The target is a putative quinol monooxygenase from Rhodobacterales.

Target sequence: MTEFCISAGIEATGVLPLAETEALLAGLVRATATEPGCIAFEIRQSLEDPRKFTLWERWTSEAALKAHYDYPHTRHVLETGATRVVYIEKLGAIGQAVPAPAQE

Starting binder sequence: NSSSDDEIKRHFMTAIFRQVEKAIRETSDPEKLRELRELREAVRAALESGEYEGFSADQDELIRIKRQ

This is the structural model for those sequences.
């Protein structure tokens, strides 16, 4: 199984008050943690600019990430327009080699 | 340029499309309505073509219209 990892940066748009955007994102973290394919889903707020947030995500597969975008809790946050995406990066482990065939 | 990047962009563009449609239903300002209808058609065209390079610009345009 190859994990599908994401690092992302988002910003509050001001469409909602910042406190409401923070509450939406906190709710998203809690709901996403219940998804079967979610290994880790974390959001951290910048100490220097409170409108900026960084996401760290680990998924069991790319299909799990696709399913995440179809959950009502995810769609709700996206459809509010409270955030905009600054960047998204797919990430792999440094130095991970293809496993050798097992010897029995 | 992976398929997962395009799929993520498609989800964001779909969300933008839904937001634009909601804004159209909720606004009576003729100039906002004209801008929103133009944006809707641009977003629809991107979704139909599968060319999502403009999704950030479309998101920013929606934010601008909502704020005016």
């Amino acid at each position: 199984m190859t994990e599908f990892c994401i690092s992302a940066g988002i910003e509050a748009t001001g469409v909602l008050p910042l406190a409401e955007t923070e509450a939406l994102l906190a709710g998203l973290v809690r709901a996403t943690a219940t998804e079967p394919g979610c290994i880790a889903f974390e959001i951290r707020q910048s100490l220097e600019d409170p409108r900026k947030f960084t996401l760290w995500e680990r998924w069991t597969s790319e299909a799990a990430l696709k399913a995440h975008y179809d959950y009502p809790h995810t769609r709700h946050v996206l459809e509010t327009g409270a955030t905009r995406v600054v960047y998204i990066e797919k990430l792999g482990a440094i130095g991970q080699a293809v496993p050798a065939p097992a010897q029995e | 340029n992976s398929s997962s990047d395009d799929e993520i962009k498609r989800h964001f563009m779909t969300a933008i499309f839904r937001q634009v449609e909601k804004a159209i239903r909720e606004t009576s300002d003729p100039e906002k309505l004209r801008e929103l209808r133009e944006l809707r058609e641009a977003v629809r065209a991107a979704l139909e073509s599968g060319e999502y390079e403009g999704f950030s610009a479309d998101q920013d345009e929606l934010i601008r219209i909502k704020r005016q």

All structures and binding effects described here are inferred by computation, not observed in experiment.

The first variant combines Ser4Leu, Asp5Asn, Ala15Gly and Arg18Gln in the binder's first helix. Ser4 hydrogen-bonds to the target's Glu62 and Lys90, Asp5 grazes Lys90, Ala15 rests against Leu78, and Arg18 forms a salt bridge with Glu79 near the like-charged Arg75. Against the running best, here the starting design, the combination likely loses on binding. No reliable bound structure emerges. The lost hydroxyl, the lost salt bridge and glycine's tendency to loosen helices could each contribute.

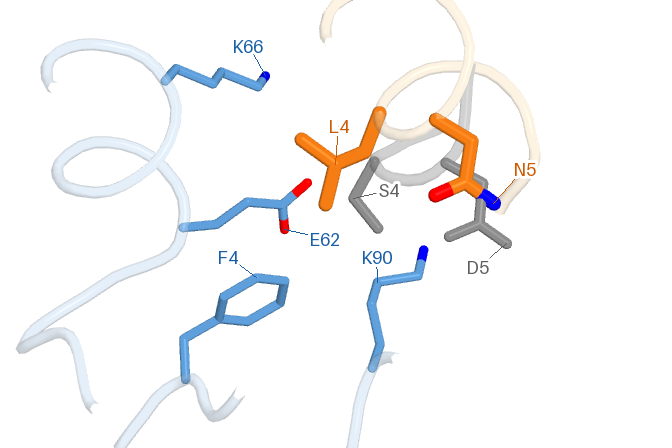
Ser4Leu and Asp5Asn near target Glu62, Lys66 and Lys90, with old side chains in gray, new ones in orange and target residues in blue. Only one of the repeated predictions is pictured each time, with dashes for its possible hydrogen bonds; the text counts only contacts that most of the models share.

Asp5Glu, Ala15Asn and Asp60Asn alter the binder's light touch on target Lys90, its contact with Leu78 and its third helix's salt bridge to Arg84, respectively. Together they lower predicted affinity sharply, leaving the binder's position uncertain. Asparagine plausibly hurts in both places, by setting a polar group against leucine and by removing the charge that pairs with arginine.

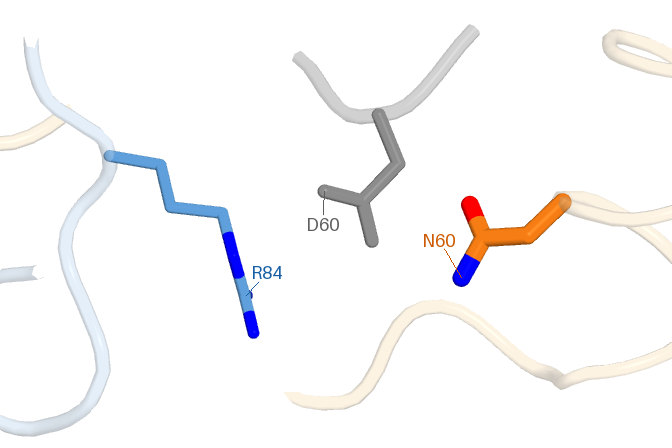
Asp60Asn beside target Arg84, overlaid on the earlier design's pose.

Gln19Phe replaces a binder glutamine that hydrogen-bonds to the backbone of target Leu78 and leans against Glu79. If tested, it should come out behind the running best. The new contacts cannot be modelled reliably, but the site probably favors glutamine's slender shape and amide donor, and a phenyl ring offers neither.

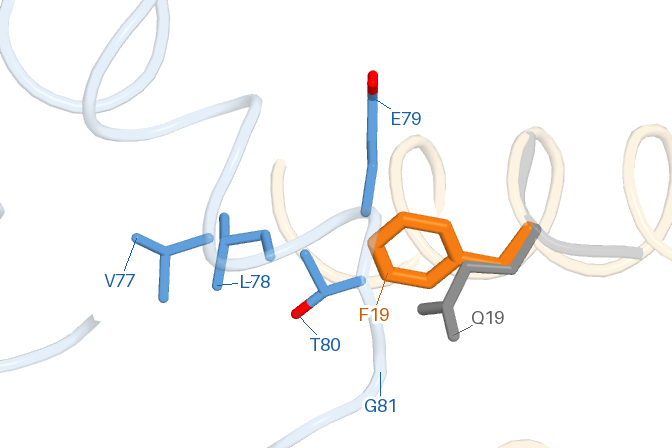
Gln19Phe near target Leu78 and Glu79, superimposed on the earlier pose.

Ala15Arg and Gln19Ile, at the binder positions facing target Leu78 and Glu79, come with Phe55Trp and Gln59Ala. Phe55 lies against the target's Val85, while Gln59 hydrogen-bonds to the Thr83 backbone and contacts Arg84. Owing to these replacements, the modelled complex weakens greatly and has no dependable geometry. Larger residues at 15 and 55 may crowd the interface, and neither isoleucine nor alanine has a side chain that can hydrogen-bond.

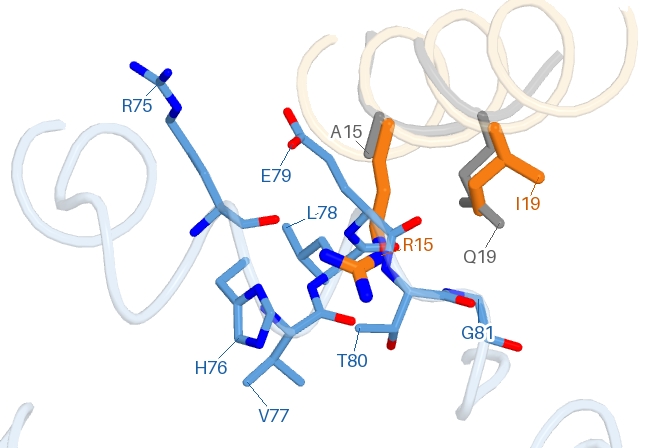
Gln19Ile and Ala15Arg near target Arg75, Leu78 and Glu79, placed on the earlier pose.

Another variant joins Glu7Asp, Ala15Ser, Gln19Arg and Ser56Asp. The binder's Glu7 lies against target Lys66, Ala15 and Gln19 meet Leu78, and Ser56 has no lasting partner. Once these replacements are made, the predicted interaction is severely undermined. With no trustworthy structure, the cause stays open. Arginine could in principle pair with Glu79, but it may be too long to reproduce glutamine's bond to the backbone.

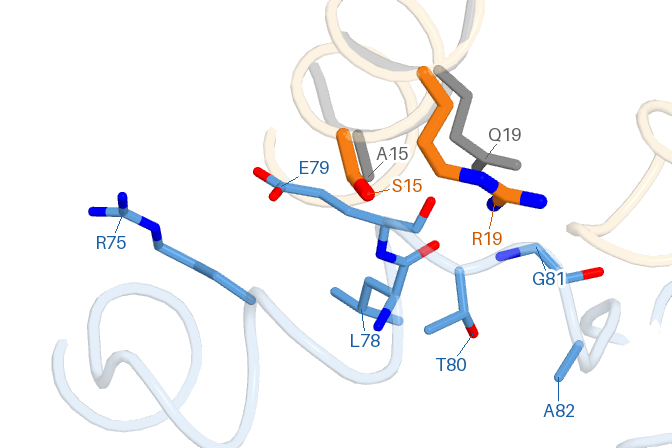
Gln19Arg and Ala15Ser near target Leu78 and Glu79, overlaid on the earlier pose.

Ser2Thr and Glu7Arg, at binder residues touching target Lys90 and Lys66, are combined with Ile8Val and Phe12Gln. Ile8 nestles among the target's Leu65, Tyr69 and Ile88, and Phe12 among Tyr69, Leu78, Val85 and Ile88. This variant's affinity is estimated to be far lower than that of the running best, and its placement is unresolved. Valine and glutamine would cover less of this hydrophobic patch, while arginine would bring a positive charge toward lysine.

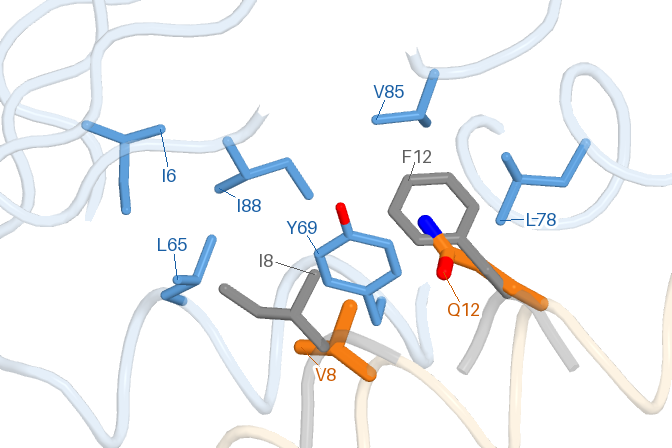
Phe12Gln and Ile8Val beside target Leu65, Tyr69, Leu78, Val85 and Ile88.

Ile8Asp and Phe12Tyr change the same pair of binder residues on the hydrophobic patch, and Asp60Val changes the partner of target Arg84. Against the running best, the set likely loses heavily on binding. No convincing complex is obtained. Burying a carboxylate or hydroxyl among nonpolar groups usually costs energy, because it gives up water without gaining a partner, and valine cannot keep the salt bridge.

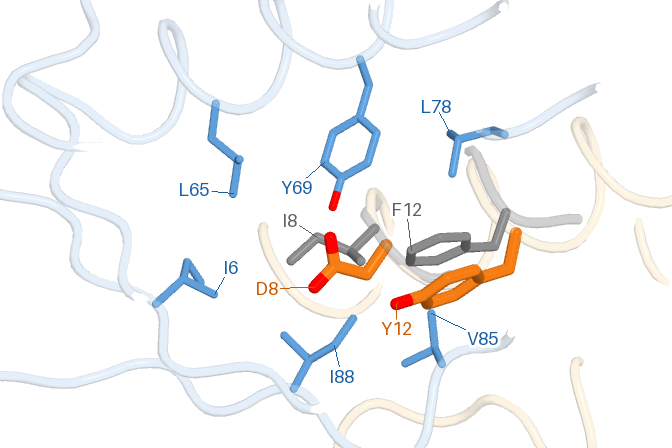
Phe12Tyr and Ile8Asp near target Leu65, Tyr69, Leu78 and Ile88, superimposed on the earlier pose.

Glu7Arg, Gln19His and Asp60Arg affect the binder's contacts with target Lys66, the Leu78 backbone and Arg84, respectively. Their computed effect is a steep fall in affinity, with no settled binding mode. Both charge reversals put arginine opposite a positive target residue, so repulsion is a reasonable explanation. Histidine's ring may also be unable to place a donor where glutamine does.

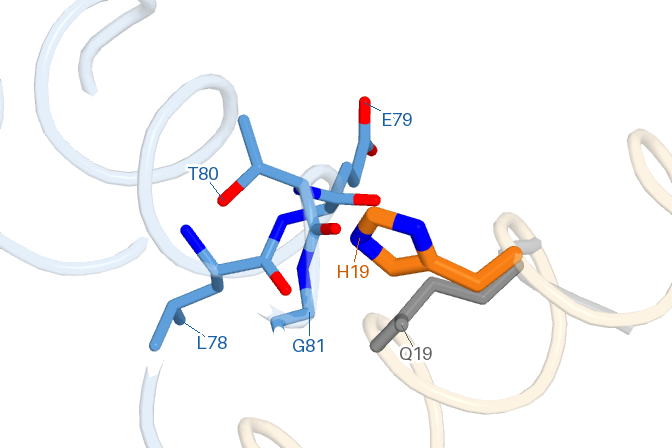
Gln19His near target Leu78 and Glu79, placed on the earlier pose.

His11Thr, Arg18Ile, Gln59Tyr and Ile63Phe span both contacting helices. The binder's His11 rests on target Tyr69, Arg18 pairs with Glu79, Gln59 meets Thr83 and Arg84, and Ile63 lies against Thr13 and Arg84. If tested, this variant should come out far behind the running best. Its contacts are unknown, but it gives up a ring contact and a salt bridge, and adds aromatic bulk near Arg84, where there may be little room.

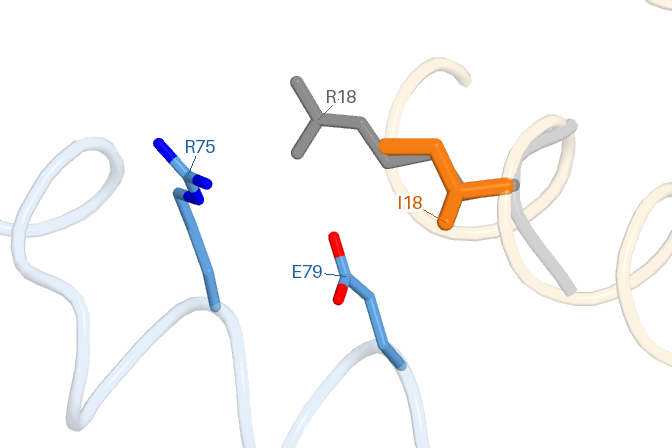
Arg18Ile beside target Arg75 and Glu79, overlaid on the earlier pose.

Gln59Lys changes only the binder residue that bonds to the backbone of target Thr83 and lies alongside Arg84. Owing to this replacement, the complex is predicted to weaken greatly. No credible arrangement is found. A charged group may be hard to accommodate against this strand, especially a positive one so near arginine.

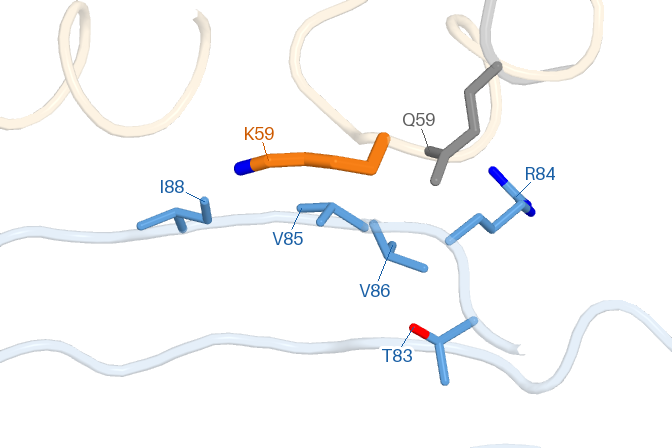
Gln59Lys near target Thr83, Arg84 and Val85, superimposed on the earlier pose.

Ser4Asp, Ile8Ala, Gln59Trp and Ile63Leu are tried together. In the binder, Ser4 bonds to target Glu62 and Lys90, Ile8 covers part of the hydrophobic patch, and Gln59 and Ile63 both contact Arg84. Once the replacements are made, the modelled interaction is badly undermined, and the binder cannot be placed with assurance. Possible causes include repulsion between aspartate and Glu62, a gap left by alanine and crowding by tryptophan.

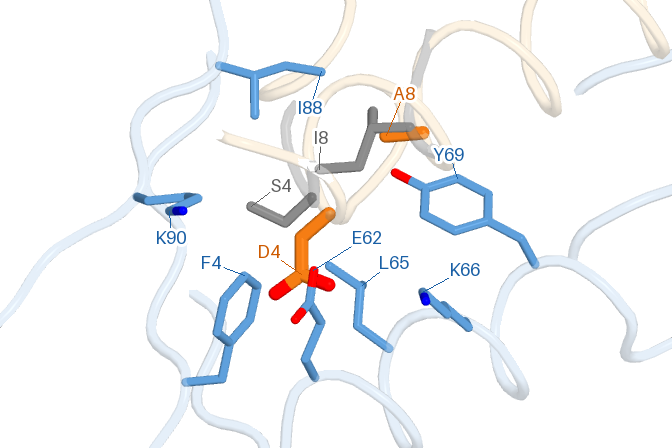
Ser4Asp and Ile8Ala near target Glu62, Leu65, Tyr69, Ile88 and Lys90, placed on the earlier pose.

Gln59Asp puts a negative charge at the binder position next to target Thr83 and Arg84. Its affinity is estimated to be lower than that of the running best, though the drop is smaller than with lysine. The bound geometry is again uncertain. The two results suggest that either charge is unwelcome here, with attraction to Arg84 perhaps offsetting part of the cost for aspartate.

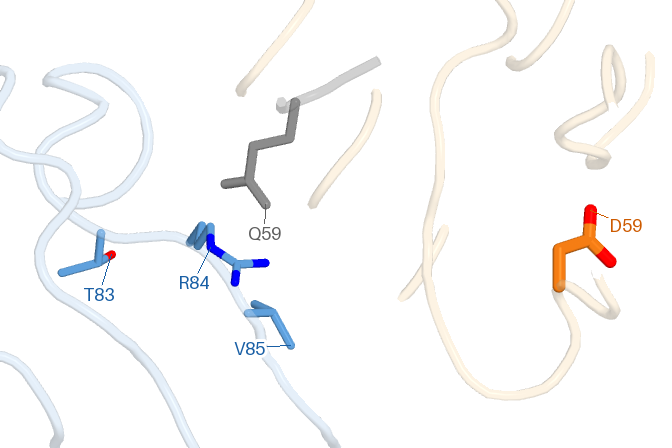
Gln59Asp beside target Thr83, Arg84 and Val85, overlaid on the earlier pose.

Ser4Thr, Glu7Asp and Ile63Thr alter binder residues that touch, in turn, target Glu62 and Lys90, Lys66, and Thr13 and Arg84. Against the running best, this combination likely wins on binding, and it is carried forward. Thr4 hydrogen-bonds to Glu62 and rests against both it and Lys66, while Asp7 forms a salt bridge with that lysine. Thr63 only brushes Thr13, and the binder's Gln59 loses its backbone bond and its close contact with Arg84, so neither appears essential. The gain plausibly arises around target Lys66, where threonine keeps a hydroxyl and adds a methyl group. No replacement is isolated, however, and Glu7Asp also appeared in an earlier losing combination.

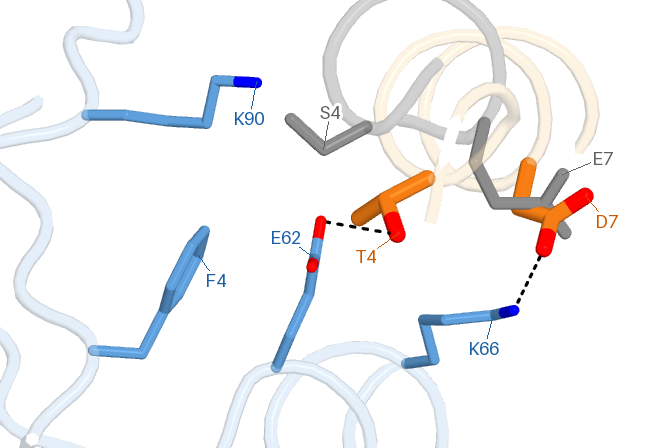
Ser4Thr and Glu7Asp beside target Glu62, Lys66 and Lys90.

The new running best receives Ala15Glu, Gln19Ile, Phe55His and Gln59Leu. Its Ala15 and Gln19 both engage target Leu78 and Glu79, whereas Phe55 only skims Val85, and Gln59 skims Gly81, Thr83 and Arg84. These replacements lower predicted affinity drastically and leave no reliable model of the complex. Glutamate may be too large for position 15 and repelled by Glu79, and isoleucine again removes the side-chain donor at 19.

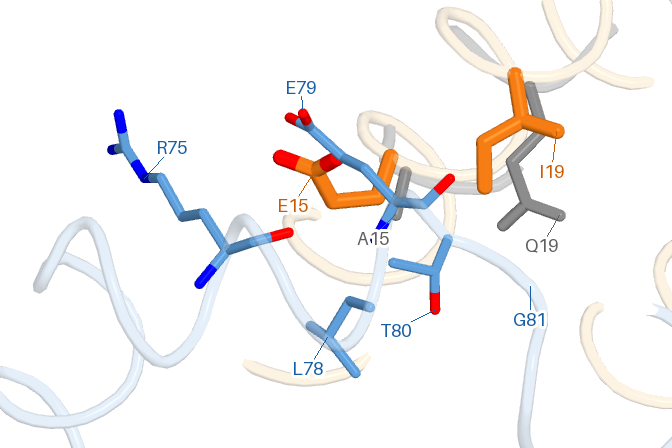
Ala15Glu and Gln19Ile near target Arg75, Leu78 and Glu79, superimposed on the earlier pose.

Arg67Leu acts near the end of the binder's third helix. The arginine, which bonded to the backbone of target Thr13 in the starting design, now makes only glancing contact with that residue. If tested, the variant should come out far ahead of the running best, and it takes over that role. Leu67 settles against the target's Gly14, and the binder's own Lys66 regains contact with target Val15. A compact nonpolar side chain probably suits this loop better than a long, charged one, since glycine leaves the backbone open to close approach.

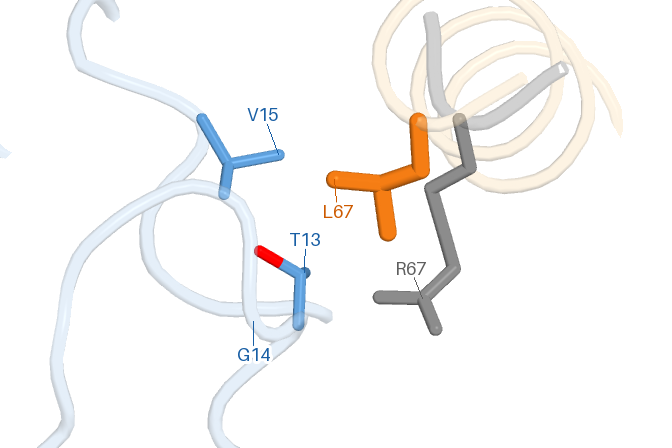
Arg67Leu beside target Thr13, Gly14 and Val15.

Asn1Ser, Ser2Glu, Asp6Arg and Ser56Asn are then added. The binder's Asn1 makes backbone hydrogen bonds with target Glu62 and Lys90, Ser2 and Asp6 have no persistent partners at this stage, and Ser56 grazes Val85. Owing to these replacements, the predicted complex strengthens, and all are kept. Ser1 retains the backbone bonds and adds a side-chain bond to Glu62, and Asn56 hydrogen-bonds to the Val85 backbone. Glu2 lightly touches Lys90, while Arg6 finds no steady contact. The new hydrogen bonds are the likeliest explanation, although their separate contributions are unknown.

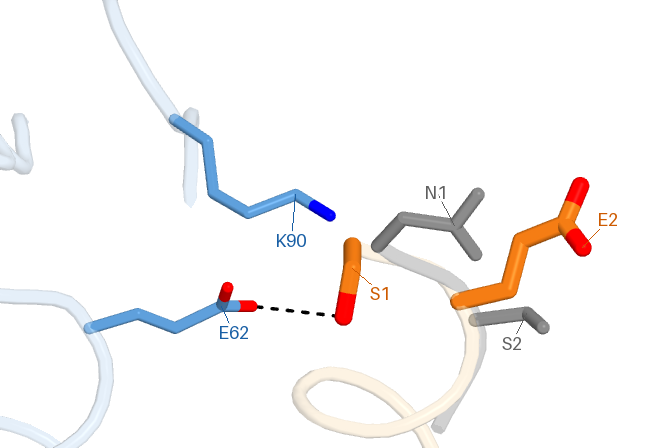
Asn1Ser and Ser2Glu beside target Glu62 and Lys90.

This variant is the best overall, with a confidently modelled interface and predicted binding far better than that of the starting design. It carries Asn1Ser, Ser2Glu, Ser4Thr, Asp6Arg, Glu7Asp, Ser56Asn, Ile63Thr and Arg67Leu.

Final binder sequence: SESTDRDIKRHFMTAIFRQVEKAIRETSDPEKLRELRELREAVRAALESGEYEGFNADQDELTRIKLQ

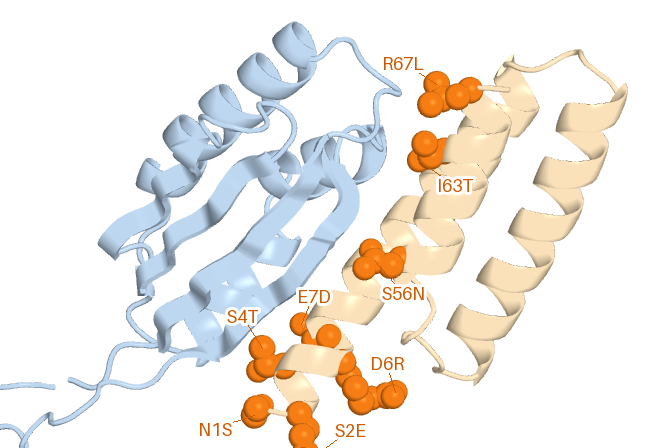
The whole final complex, with the target in pale blue, the binder in pale orange and side chains that differ from the start as orange spheres.

The predictions favor a binder that covers the target's Tyr69, Leu78, Val85 and Ile88 with nonpolar side chains: phenylalanine at 12, flanked by isoleucine at 8 and a small alanine at 15, with Phe55 against Val85. Leucine at 67, against target Gly14 and Val15, is the only gain traced to a single replacement.

Around these contacts, the favored polar residues match specific target groups. Small hydroxyl side chains at binder positions 1 and 4 bond to Glu62, and His11 rests on Tyr69 while bonding to its backbone and to Asp70. Amides at 19 and 56 reach the backbones of Leu78 and Val85. Asp5, Arg18 and Asp60 pair with the target's Lys90, Glu79 and Arg84, respectively. Asp7 is retained, although its salt bridge to target Lys66 is not evident in the final model.

The clearest things to avoid, each predicted to weaken binding on its own, are phenylalanine at 19 and lysine or aspartate at 59. Evidence from combined replacements is less direct, but it argues against smaller or more polar residues at 8 and 12, departures from alanine at 15 or glutamine at 19, arginine at 7, and loss of the negative charge at 60.